Engineer: The target is an orphan protein from Gammaproteobacteria, possibly a single domain of it: MKIELKLLIIFCTCYALPSHAWWLVSTNTTAALTSANADVSDKAHNEWLTKRFSKQHQQLMPIVAVADMFFSCNQVRASDKVDYKLNYLITEMDKNILAEKLAACLAEDSMKSDVALNFGLFGCFHQQLAHLSKVEREQKMLLVKKSVSALSREERQKSFTQCVTQQSIHYLK

The starting binder is a nanobody: QLQLVESGGGLVQAGGSMRLSCAASRNIFLFIVGWHRQAPGKQRELVAKIRVVSTDYADSVKGRFTISRDNTKNTVYLQMNSLKVEDTAVYYCAAFMDYDSTSYWGQGTQVTVSS

Here is the predicted structure of the unmutated complex.
């Protein structure tokens, strides 16, 4: 349980931005966009808020990544009979139980395997496309699957990290 | 390796339209693909970007420019309408998997808008 959560955290943090730079990734090419700077009346308070947002996002990313992997894995392998919604896995399920469910679904495949990485990518993009009609989402998911098969492992890891980064913002308060 | 080749630039009168193309050497559907521009003496700026889930535009081009793609041709387009003299720049196509990793850049194409 701890090992798999640590591996997911390492997996995300190894390819994720430094803890203070995640919001720079979301601002395209200009890291200075946030440095254009609300003149906040209290520098200490503003620093405290900035650290808190960055910390919340970093804490969510490994949970979201595991949820993506399990959601997609369970749709394929049916390791659990319950048809879990991805939002429930991220916001309601105990994170230790979620990690156990992923490990059971992956069976012989580790969380570092290509299989787990691909499940994560499919889960992440599936949710990111949930605003589309079922037909449009299915068509785009075929493109996702074709494109994933054409990427190197390193490219898939970066794509997954970027997708989870954007997905996790959805769950910030 | 990923190679990007821009085309479609040239001279156009103010108020006119132009479409830029960015042809990729392989599948870029999962990449973040963007158009950047650099006018003489100015910093390079993002104009538009496209991802699997969304498109984004610089405020200066919203409503006038549209980014799109044809996944069968591994090509990303920038449709530029209602062109202004201040849109004159070298336009670059860039692709990257995340914001802190290696970016792939084209050679650029000149767009000149005459009054």
């Amino acid at each position: 349980m701890k090992i798999e959560l640590k591996l997911l955290i390492i997996f995300c943090t190894c390819y994720a931005l430094p803890s203070h730079a995640w919001w720079l990734v979301s601002t395209n090419t200009t890291a200075a966009l946030t440095s254009a700077n609300a003149d906040v009346s209290d520098k200490a308070h503003n620093e405290w808020l900035t650290k808190r947002f960055s910390k919340q996002h970093q804490q969510l990313m490994p949970i979201v990544a595991v949820a993506d992997m399990f959601f997609s894995c369970n749709q394929v392998r049916a390791s659990d009979k319950v048809d879990y919604k991805l939002n429930y896995l991220i916001t309601e399920m105990d994170k230790n139980i979620l990690a156990e469910k992923l490990a059971a679904c992956l069976a012989e495949d580790s969380m570092k395997s290509d299989v787990a990485l691909n499940f994560g990518l499919f889960g992440c993009f599936h949710q990111q496309l949930a605003h589309l009609s079922k037909v449009e989402r299915e068509q785009k998911m075929l493109l996702v699957k074709k494109s994933v098969s054409a990427l190197s492992r390193e490219e898939r890891q970066k794509s997954f990290t970027q997708c989870v980064t954007q997905q996790s913002i959805h769950y910030l308060k | 390796q990923l190679q990007l080749v821009e085309s479609g630039g040239g001279l156009v009168q103010a108020g006119g339209s132009m479409r830029l193309s960015c042809a990729a050497s392989r599948n870029i559907f999962l990449f973040i693909v963007g158009w950047h521009r650099q006018a003489p003496g100015k910093q390079r700026e993002l104009v538009a970007k496209i991802r699997v889930v969304s498109t984004d535009y610089a405020d200066s081009v919203k409503g006038r420019f549209t980014i799109s793609r044809d996944n069968t041709k591994n090509t990303v387009y920038l449709q530029m309408n209602s062109l202004k003299v201040e849109d004159t720049a070298v336009y670059y196509c860039a692709a990257f998997m995340d914001y802190d990793s290696t970016s792939y850049w084209g050679q650029g194409t000149q767009v000149t808008v005459s009054s």

How does it sit?

Analyst: All structures and binding outcomes here are computed, not measured. Numbering runs sequentially along each chain, without an antibody scheme.

The binder's CDR1 loop lies against target helices. Its Arg26 forms a salt bridge with target Glu155, its Asn27 hydrogen-bonds to target Ser147, and its Phe29 and Leu30 cover a largely nonpolar patch. In CDR2, Val52 rests against target Phe125 and Leu129. CDR3 meets the target around Lys158 and Gln162.

Engineer: Taking the best design so far as the baseline for each trial, what is expected from serine 103 to proline in the binder?

Analyst: Predicted binding improves, and Pro103 enters the baseline. Neither residue at this CDR3 position makes steady contact with the target. The pose shifts, so that binder Val52 gains a backbone hydrogen bond to target Lys140, while binder Ser101 stops packing against target Lys158. Proline may act indirectly by restricting the loop's backbone.

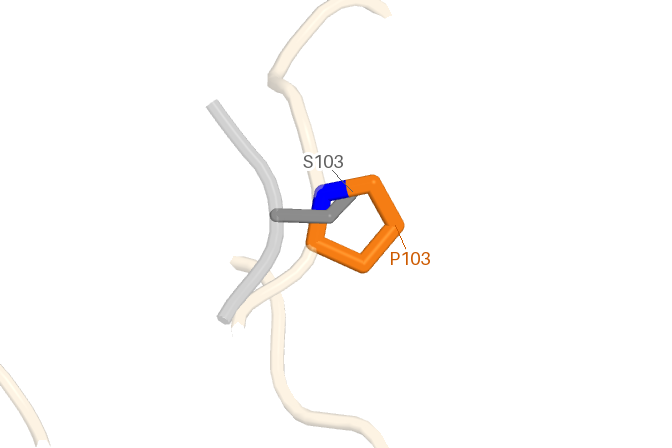
Serine 103 to proline, old side chain gray and new orange, with no target residue (blue in other close-ups) near enough to draw. The close-ups each come from a single predicted structure, whose polar contacts are dashed; only those that persist from model to model count as bonds in the text.

Engineer: Does leucine 30 to lysine favour binding?

Analyst: It strongly disfavours predicted binding, so leucine stays. Leu30 nestles among the target's Phe125, Val144, Ser147, Val148 and Leu151, whereas the lysine variant cannot be placed reliably. Burying a charge in such nonpolar surroundings is probably costly.

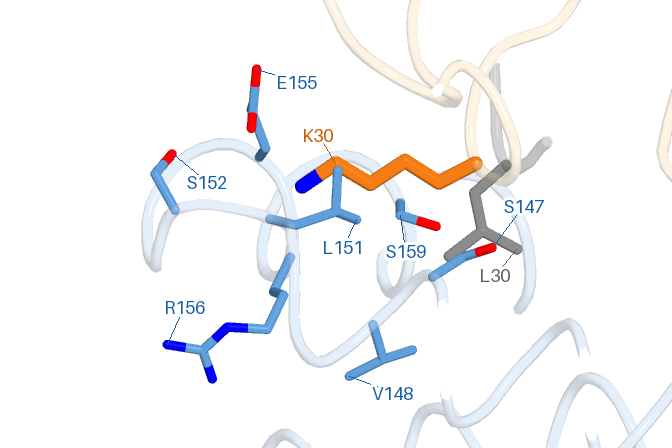
Leucine 30 to lysine, laid onto the baseline pose, near target Ser147, Val148 and Leu151.

Engineer: What does leucine 30 to proline do to affinity?

Analyst: It sharply reduces predicted affinity and is dropped. Again, no dependable pose emerges. Proline is uncharged, but it reaches less far and constrains the backbone. Together, these trials suggest that the patch needs a nonpolar side chain long enough to fill it.

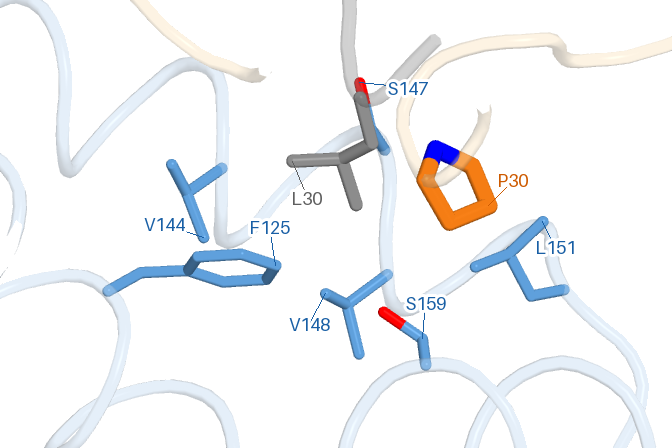
Leucine 30 to proline, with target Phe125, Val144, Val148 and Leu151.

Engineer: What is the expected outcome of aspartate 100 to methionine?

Analyst: Predicted binding is comparable, and the baseline stands. Asp100 in CDR3 only grazes target Trp22, while methionine meets target Thr29 in a shifted pose. The new contact brings no evident benefit.

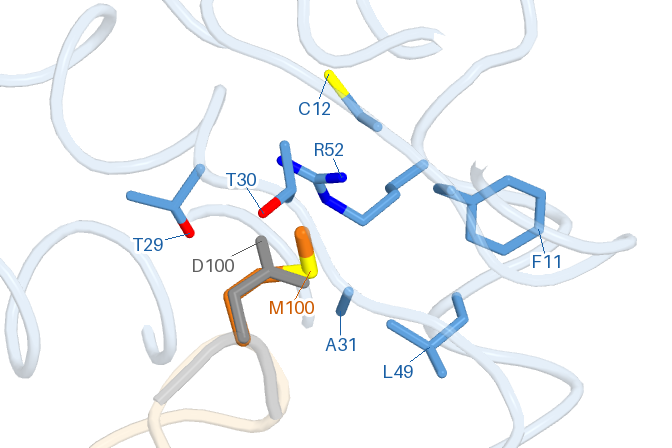
Aspartate 100 to methionine, overlaid in the new pose, near target Thr29, Leu49 and Arg52.

Engineer: Does valine 52 to tryptophan favour or disfavour binding?

Analyst: It heavily disfavours modelled binding, so valine remains. Val52 combines packing against target Phe125 and Leu129 with the backbone hydrogen bond to target Lys140. With tryptophan, the binder's placement is uncertain. The indole is plausibly too bulky for a space that suits valine.

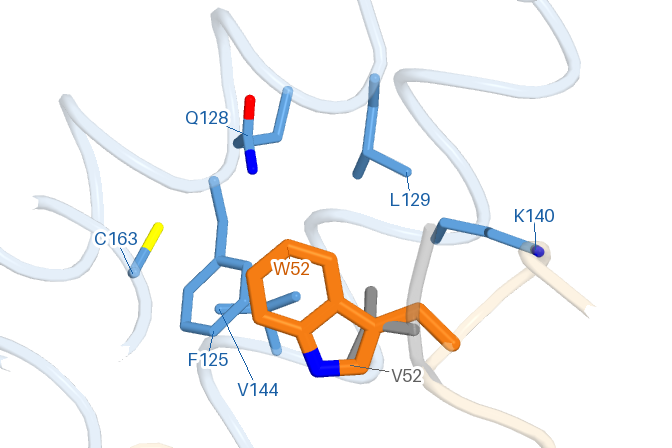
Valine 52 to tryptophan, laid onto the baseline pose, near target Phe125, Leu129 and Lys140.

Engineer: How does aspartate 100 to isoleucine affect affinity?

Analyst: It leaves predicted affinity about the same and is not adopted. The pose moves, and aspartate's faint touch on target Trp22 gives way to no lasting contact. Charged, flexible and branched side chains fare alike, suggesting that this position contributes little in this baseline.

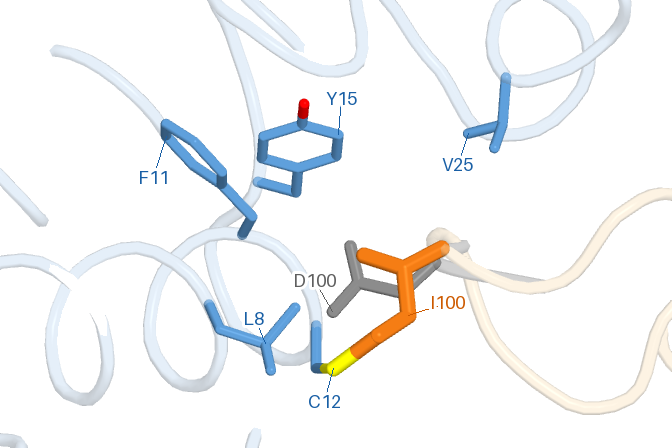
Aspartate 100 to isoleucine, overlaid in the new pose, near target Phe11, Tyr15 and Val25.

Engineer: How does arginine 26 to methionine compare with the baseline?

Analyst: Binding is expected to be severely impaired, and arginine is kept. Methionine cannot form arginine's salt bridge with target Glu155, and the variant has no trustworthy pose. A long side chain without the positive charge appears insufficient.

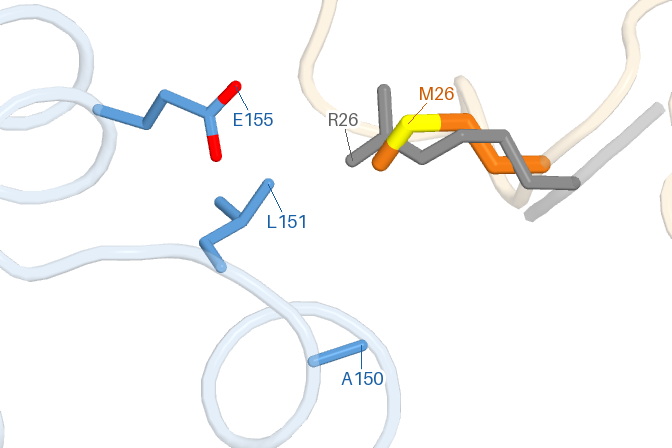
Arginine 26 to methionine, with target Ala150, Leu151 and Glu155.

Engineer: Is phenylalanine 29 to isoleucine favourable or unfavourable?

Analyst: It is predicted to be very unfavourable, so the baseline holds. Phe29 lies across target Leu143, Val144 and Ser147, while the isoleucine variant finds no convincing position. Both residues are hydrophobic, so the flat ring probably fits this helix face better than a branched chain.

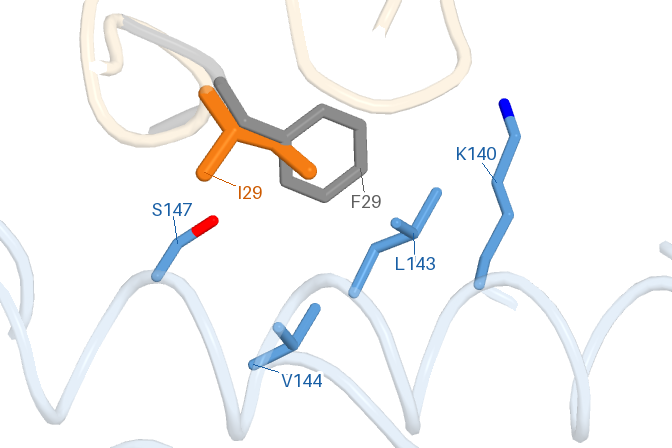
Phenylalanine 29 to isoleucine, laid onto the baseline pose, near target Leu143, Val144 and Ser147.

Engineer: What happens to affinity with serine 101 to tryptophan?

Analyst: Computed affinity falls steeply, and serine stays. In this baseline, Ser101 in CDR3 hydrogen-bonds to target Lys158. Tryptophan packs against that lysine instead, and the pose shifts. Binder Val52 loses its bond to target Lys140, and binder Asp98 loses its packing against target Gln162. Accommodating the ring seems to disturb even distant parts of the interface.

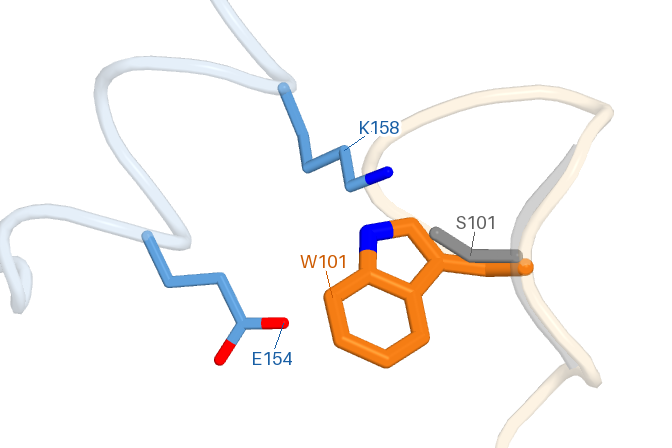
Serine 101 to tryptophan, overlaid in the new pose, near target Glu154 and Lys158.

Engineer: What is expected from methionine 97 to leucine?

Analyst: Predicted binding improves, and Leu97 joins Pro103 in the baseline. Met97 in CDR3 touches target Leu151, Glu155, Lys158 and Ser159. After a shift in pose, leucine retains only the Glu155 contact. The contacts do not explain the gain, though a less flexible side chain may be easier to hold in place.

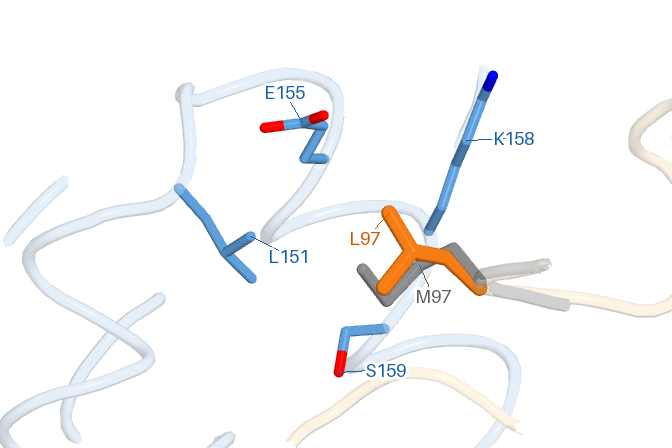
Methionine 97 to leucine, overlaid in the new pose, near target Leu151, Glu155, Lys158 and Ser159.

Engineer: Does phenylalanine 29 to tryptophan favour binding?

Analyst: It strongly disfavours predicted binding and is set aside. Tryptophan keeps phenylalanine's contacts with target Leu143, Val144 and Ser147, and the altered pose even adds a hydrogen bond from binder Arg51 to target Gln166. None of that accounts for the loss, but the larger ring may fit less snugly.

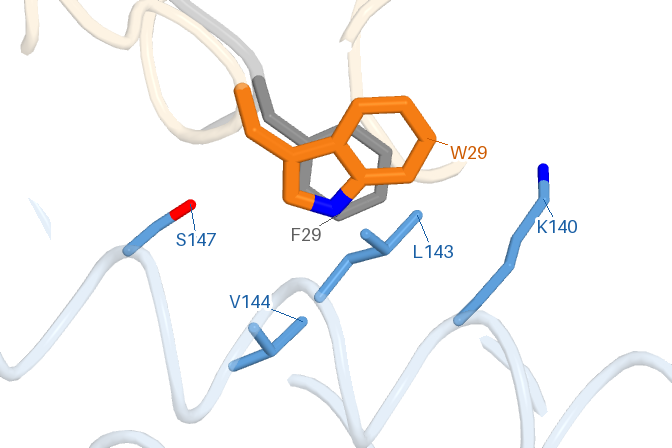
Phenylalanine 29 to tryptophan, with target Leu143, Val144 and Ser147.

Engineer: What does asparagine 27 to glutamine do to affinity?

Analyst: It reduces expected affinity, so asparagine remains. Both amides pack against and hydrogen-bond to target Ser147, and glutamine also reaches target Ala150. The pose shifts, so the longer side chain may preserve that bond at some cost to the overall fit.

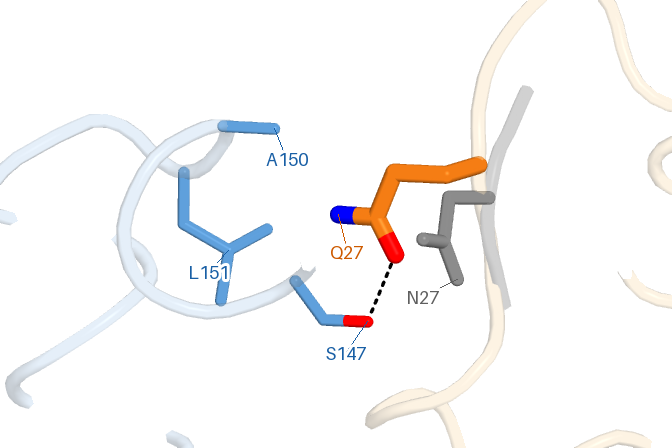
Asparagine 27 to glutamine, with target Ser147, Ala150 and Leu151.

Engineer: How does phenylalanine 29 to leucine fare?

Analyst: Predicted binding is impaired, and phenylalanine stays. Leucine meets the same target residues, Leu143, Val144 and Ser147, in a changed pose. The loss is milder than with isoleucine or tryptophan, but all these substitutions suggest that shape and size matter beyond hydrophobicity.

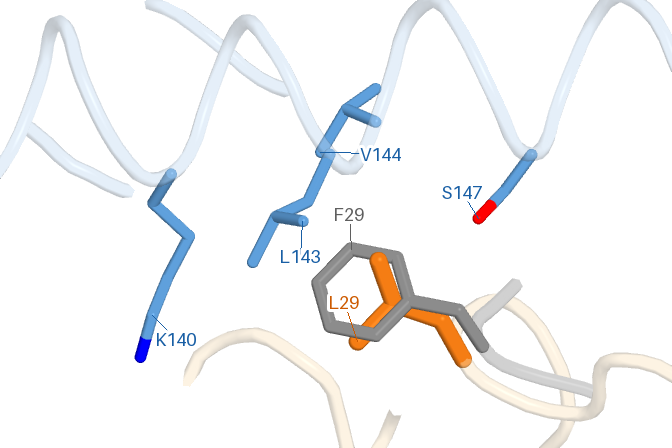
Phenylalanine 29 to leucine, with target Leu143, Val144 and Ser147.

Engineer: Does aspartate 98 to glutamate favour or disfavour binding?

Analyst: It is predicted to do neither, and the baseline is unchanged. The pose moves, but either CDR3 residue rests against target Lys158 and Gln162. With the negative charge preserved, the extra length seems tolerated.

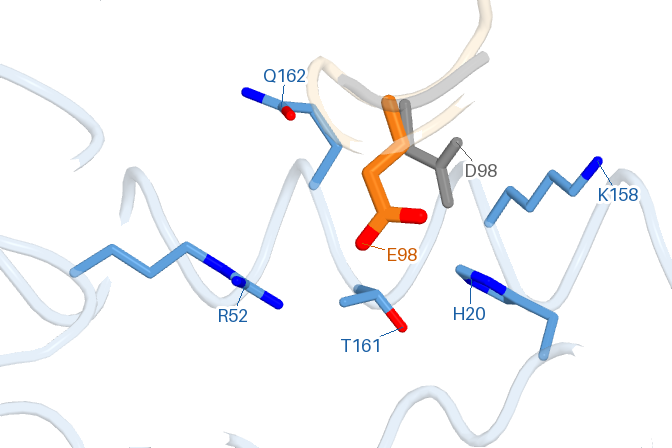
Aspartate 98 to glutamate, with target Lys158, Thr161 and Gln162.

Engineer: How does leucine 97 to arginine affect affinity?

Analyst: It greatly reduces modelled affinity, so leucine is retained. Leu97 packs against target Glu155, which might seem to invite a positive charge, yet the arginine variant cannot be positioned with confidence. Methionine's earlier contacts put target Leu151 and Lys158 nearby, and both could be poor neighbours for a bulky cation.

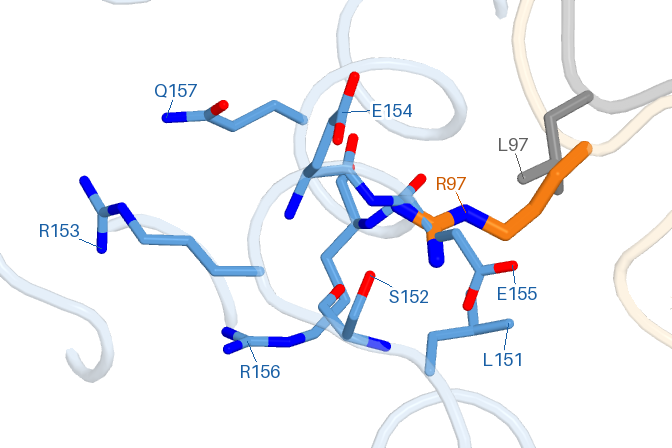
Leucine 97 to arginine, laid onto the baseline pose, near target Leu151, Glu155 and Arg156.

Engineer: What is the expected outcome of arginine 26 to tryptophan?

Analyst: Predicted binding is far weaker, and the substitution is dropped. The charge that pairs with target Glu155 is gone, and the pose is unresolved. As with methionine, nonpolar bulk apparently cannot replace the salt bridge.

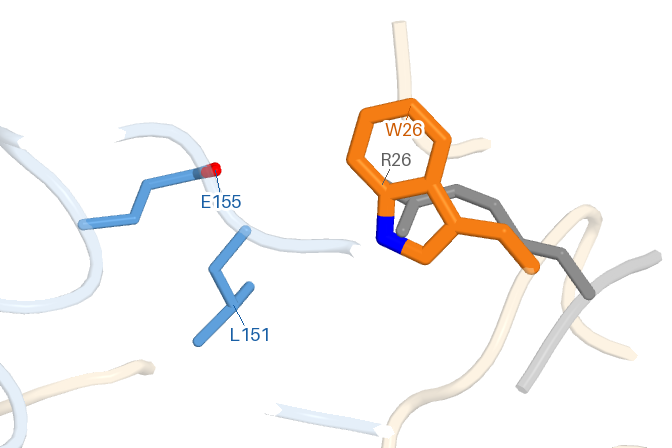
Arginine 26 to tryptophan, with target Leu151 and Glu155.

Engineer: Does phenylalanine 96 to glycine favour binding?

Analyst: It favours predicted binding, and Gly96 is carried forward. Phe96 in CDR3 has no stable target contact, and glycine only brushes target Trp22. As the pose shifts, however, binder Ile32 packs against that tryptophan, binder His36 hydrogen-bonds to its backbone, and binder Leu46 meets target Leu24. Removing the ring probably makes room for this target loop to settle against the nanobody's framework.

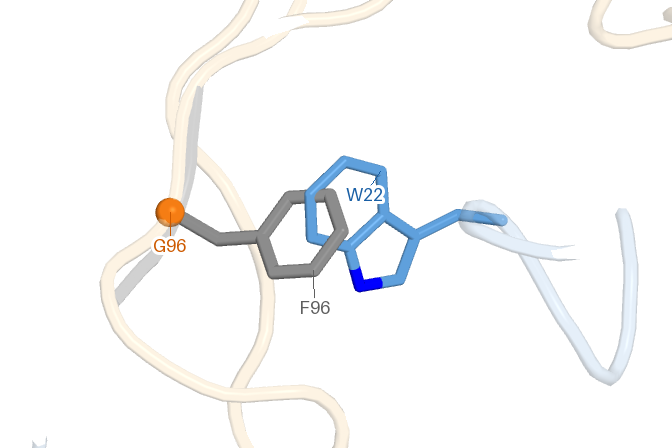
Phenylalanine 96 to glycine, overlaid in the new pose, near target Trp22.

Engineer: What does proline 103 to asparagine do to affinity?

Analyst: It sharply reduces predicted affinity, so proline stays. Pro103 now packs against target Trp22, whereas asparagine makes no sustained contact. The pose changes, and the contacts just gained by binder Ile32, His36 and Leu46 disappear. Proline's advantage over both serine and asparagine may come from shaping CDR3, with its ring here also supporting the tryptophan.

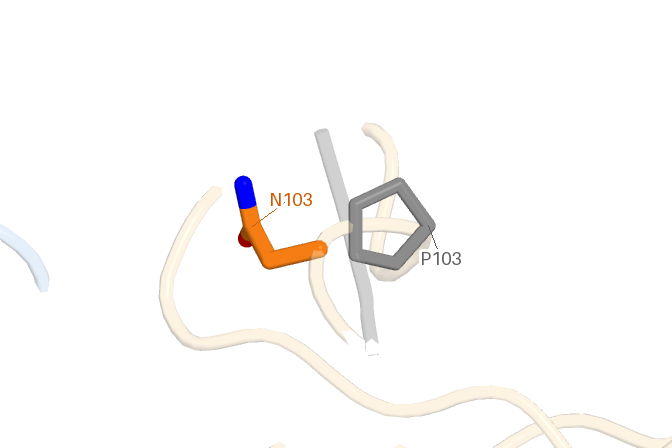
Proline 103 to asparagine, overlaid in the new pose, with no target residue near enough to draw.

Engineer: Which design is best overall?

Analyst: The one combining serine 103 to proline, methionine 97 to leucine and phenylalanine 96 to glycine. It is predicted to bind far better than the start, with a confidently modelled interface.

Its sequence is: QLQLVESGGGLVQAGGSMRLSCAASRNIFLFIVGWHRQAPGKQRELVAKIRVVSTDYADSVKGRFTISRDNTKNTVYLQMNSLKVEDTAVYYCAAGLDYDSTPYWGQGTQVTVSS

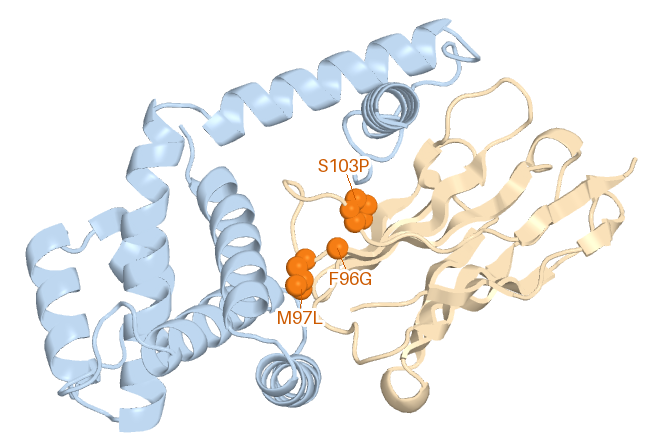
The whole final complex, target pale blue and binder pale orange, with side chains that differ from the start as orange spheres.

Engineer: What does this target want from a binder?

Analyst: Along the target's helices, the predictions favour a close chemical and steric match. That means a positive binder Arg26 for target Glu155, the short amide of binder Asn27 for target Ser147, and the phenyl ring of binder Phe29 over target Leu143 and Val144. The binder's Leu30 and compact Val52 supply nonpolar packing, while its small, polar Ser101 suits the space beside target Lys158.

Elsewhere in CDR3, they favour leucine at 97, glycine at 96 and proline at 103, a combination that appears to let the target's Trp22 loop lie against the binder. Position 98 accepts either acidic residue. Position 100 tolerates nonpolar replacements in an earlier baseline, but binder Asp100 forms a salt bridge with target Arg52 in the final design, so that freedom may not carry over.

The predictions argue against removing the binder's charge at 26, lengthening 27, reshaping 29, placing proline at 30, introducing positive charge at 30 or 97, or putting large aromatic rings at 52, 96 or 101.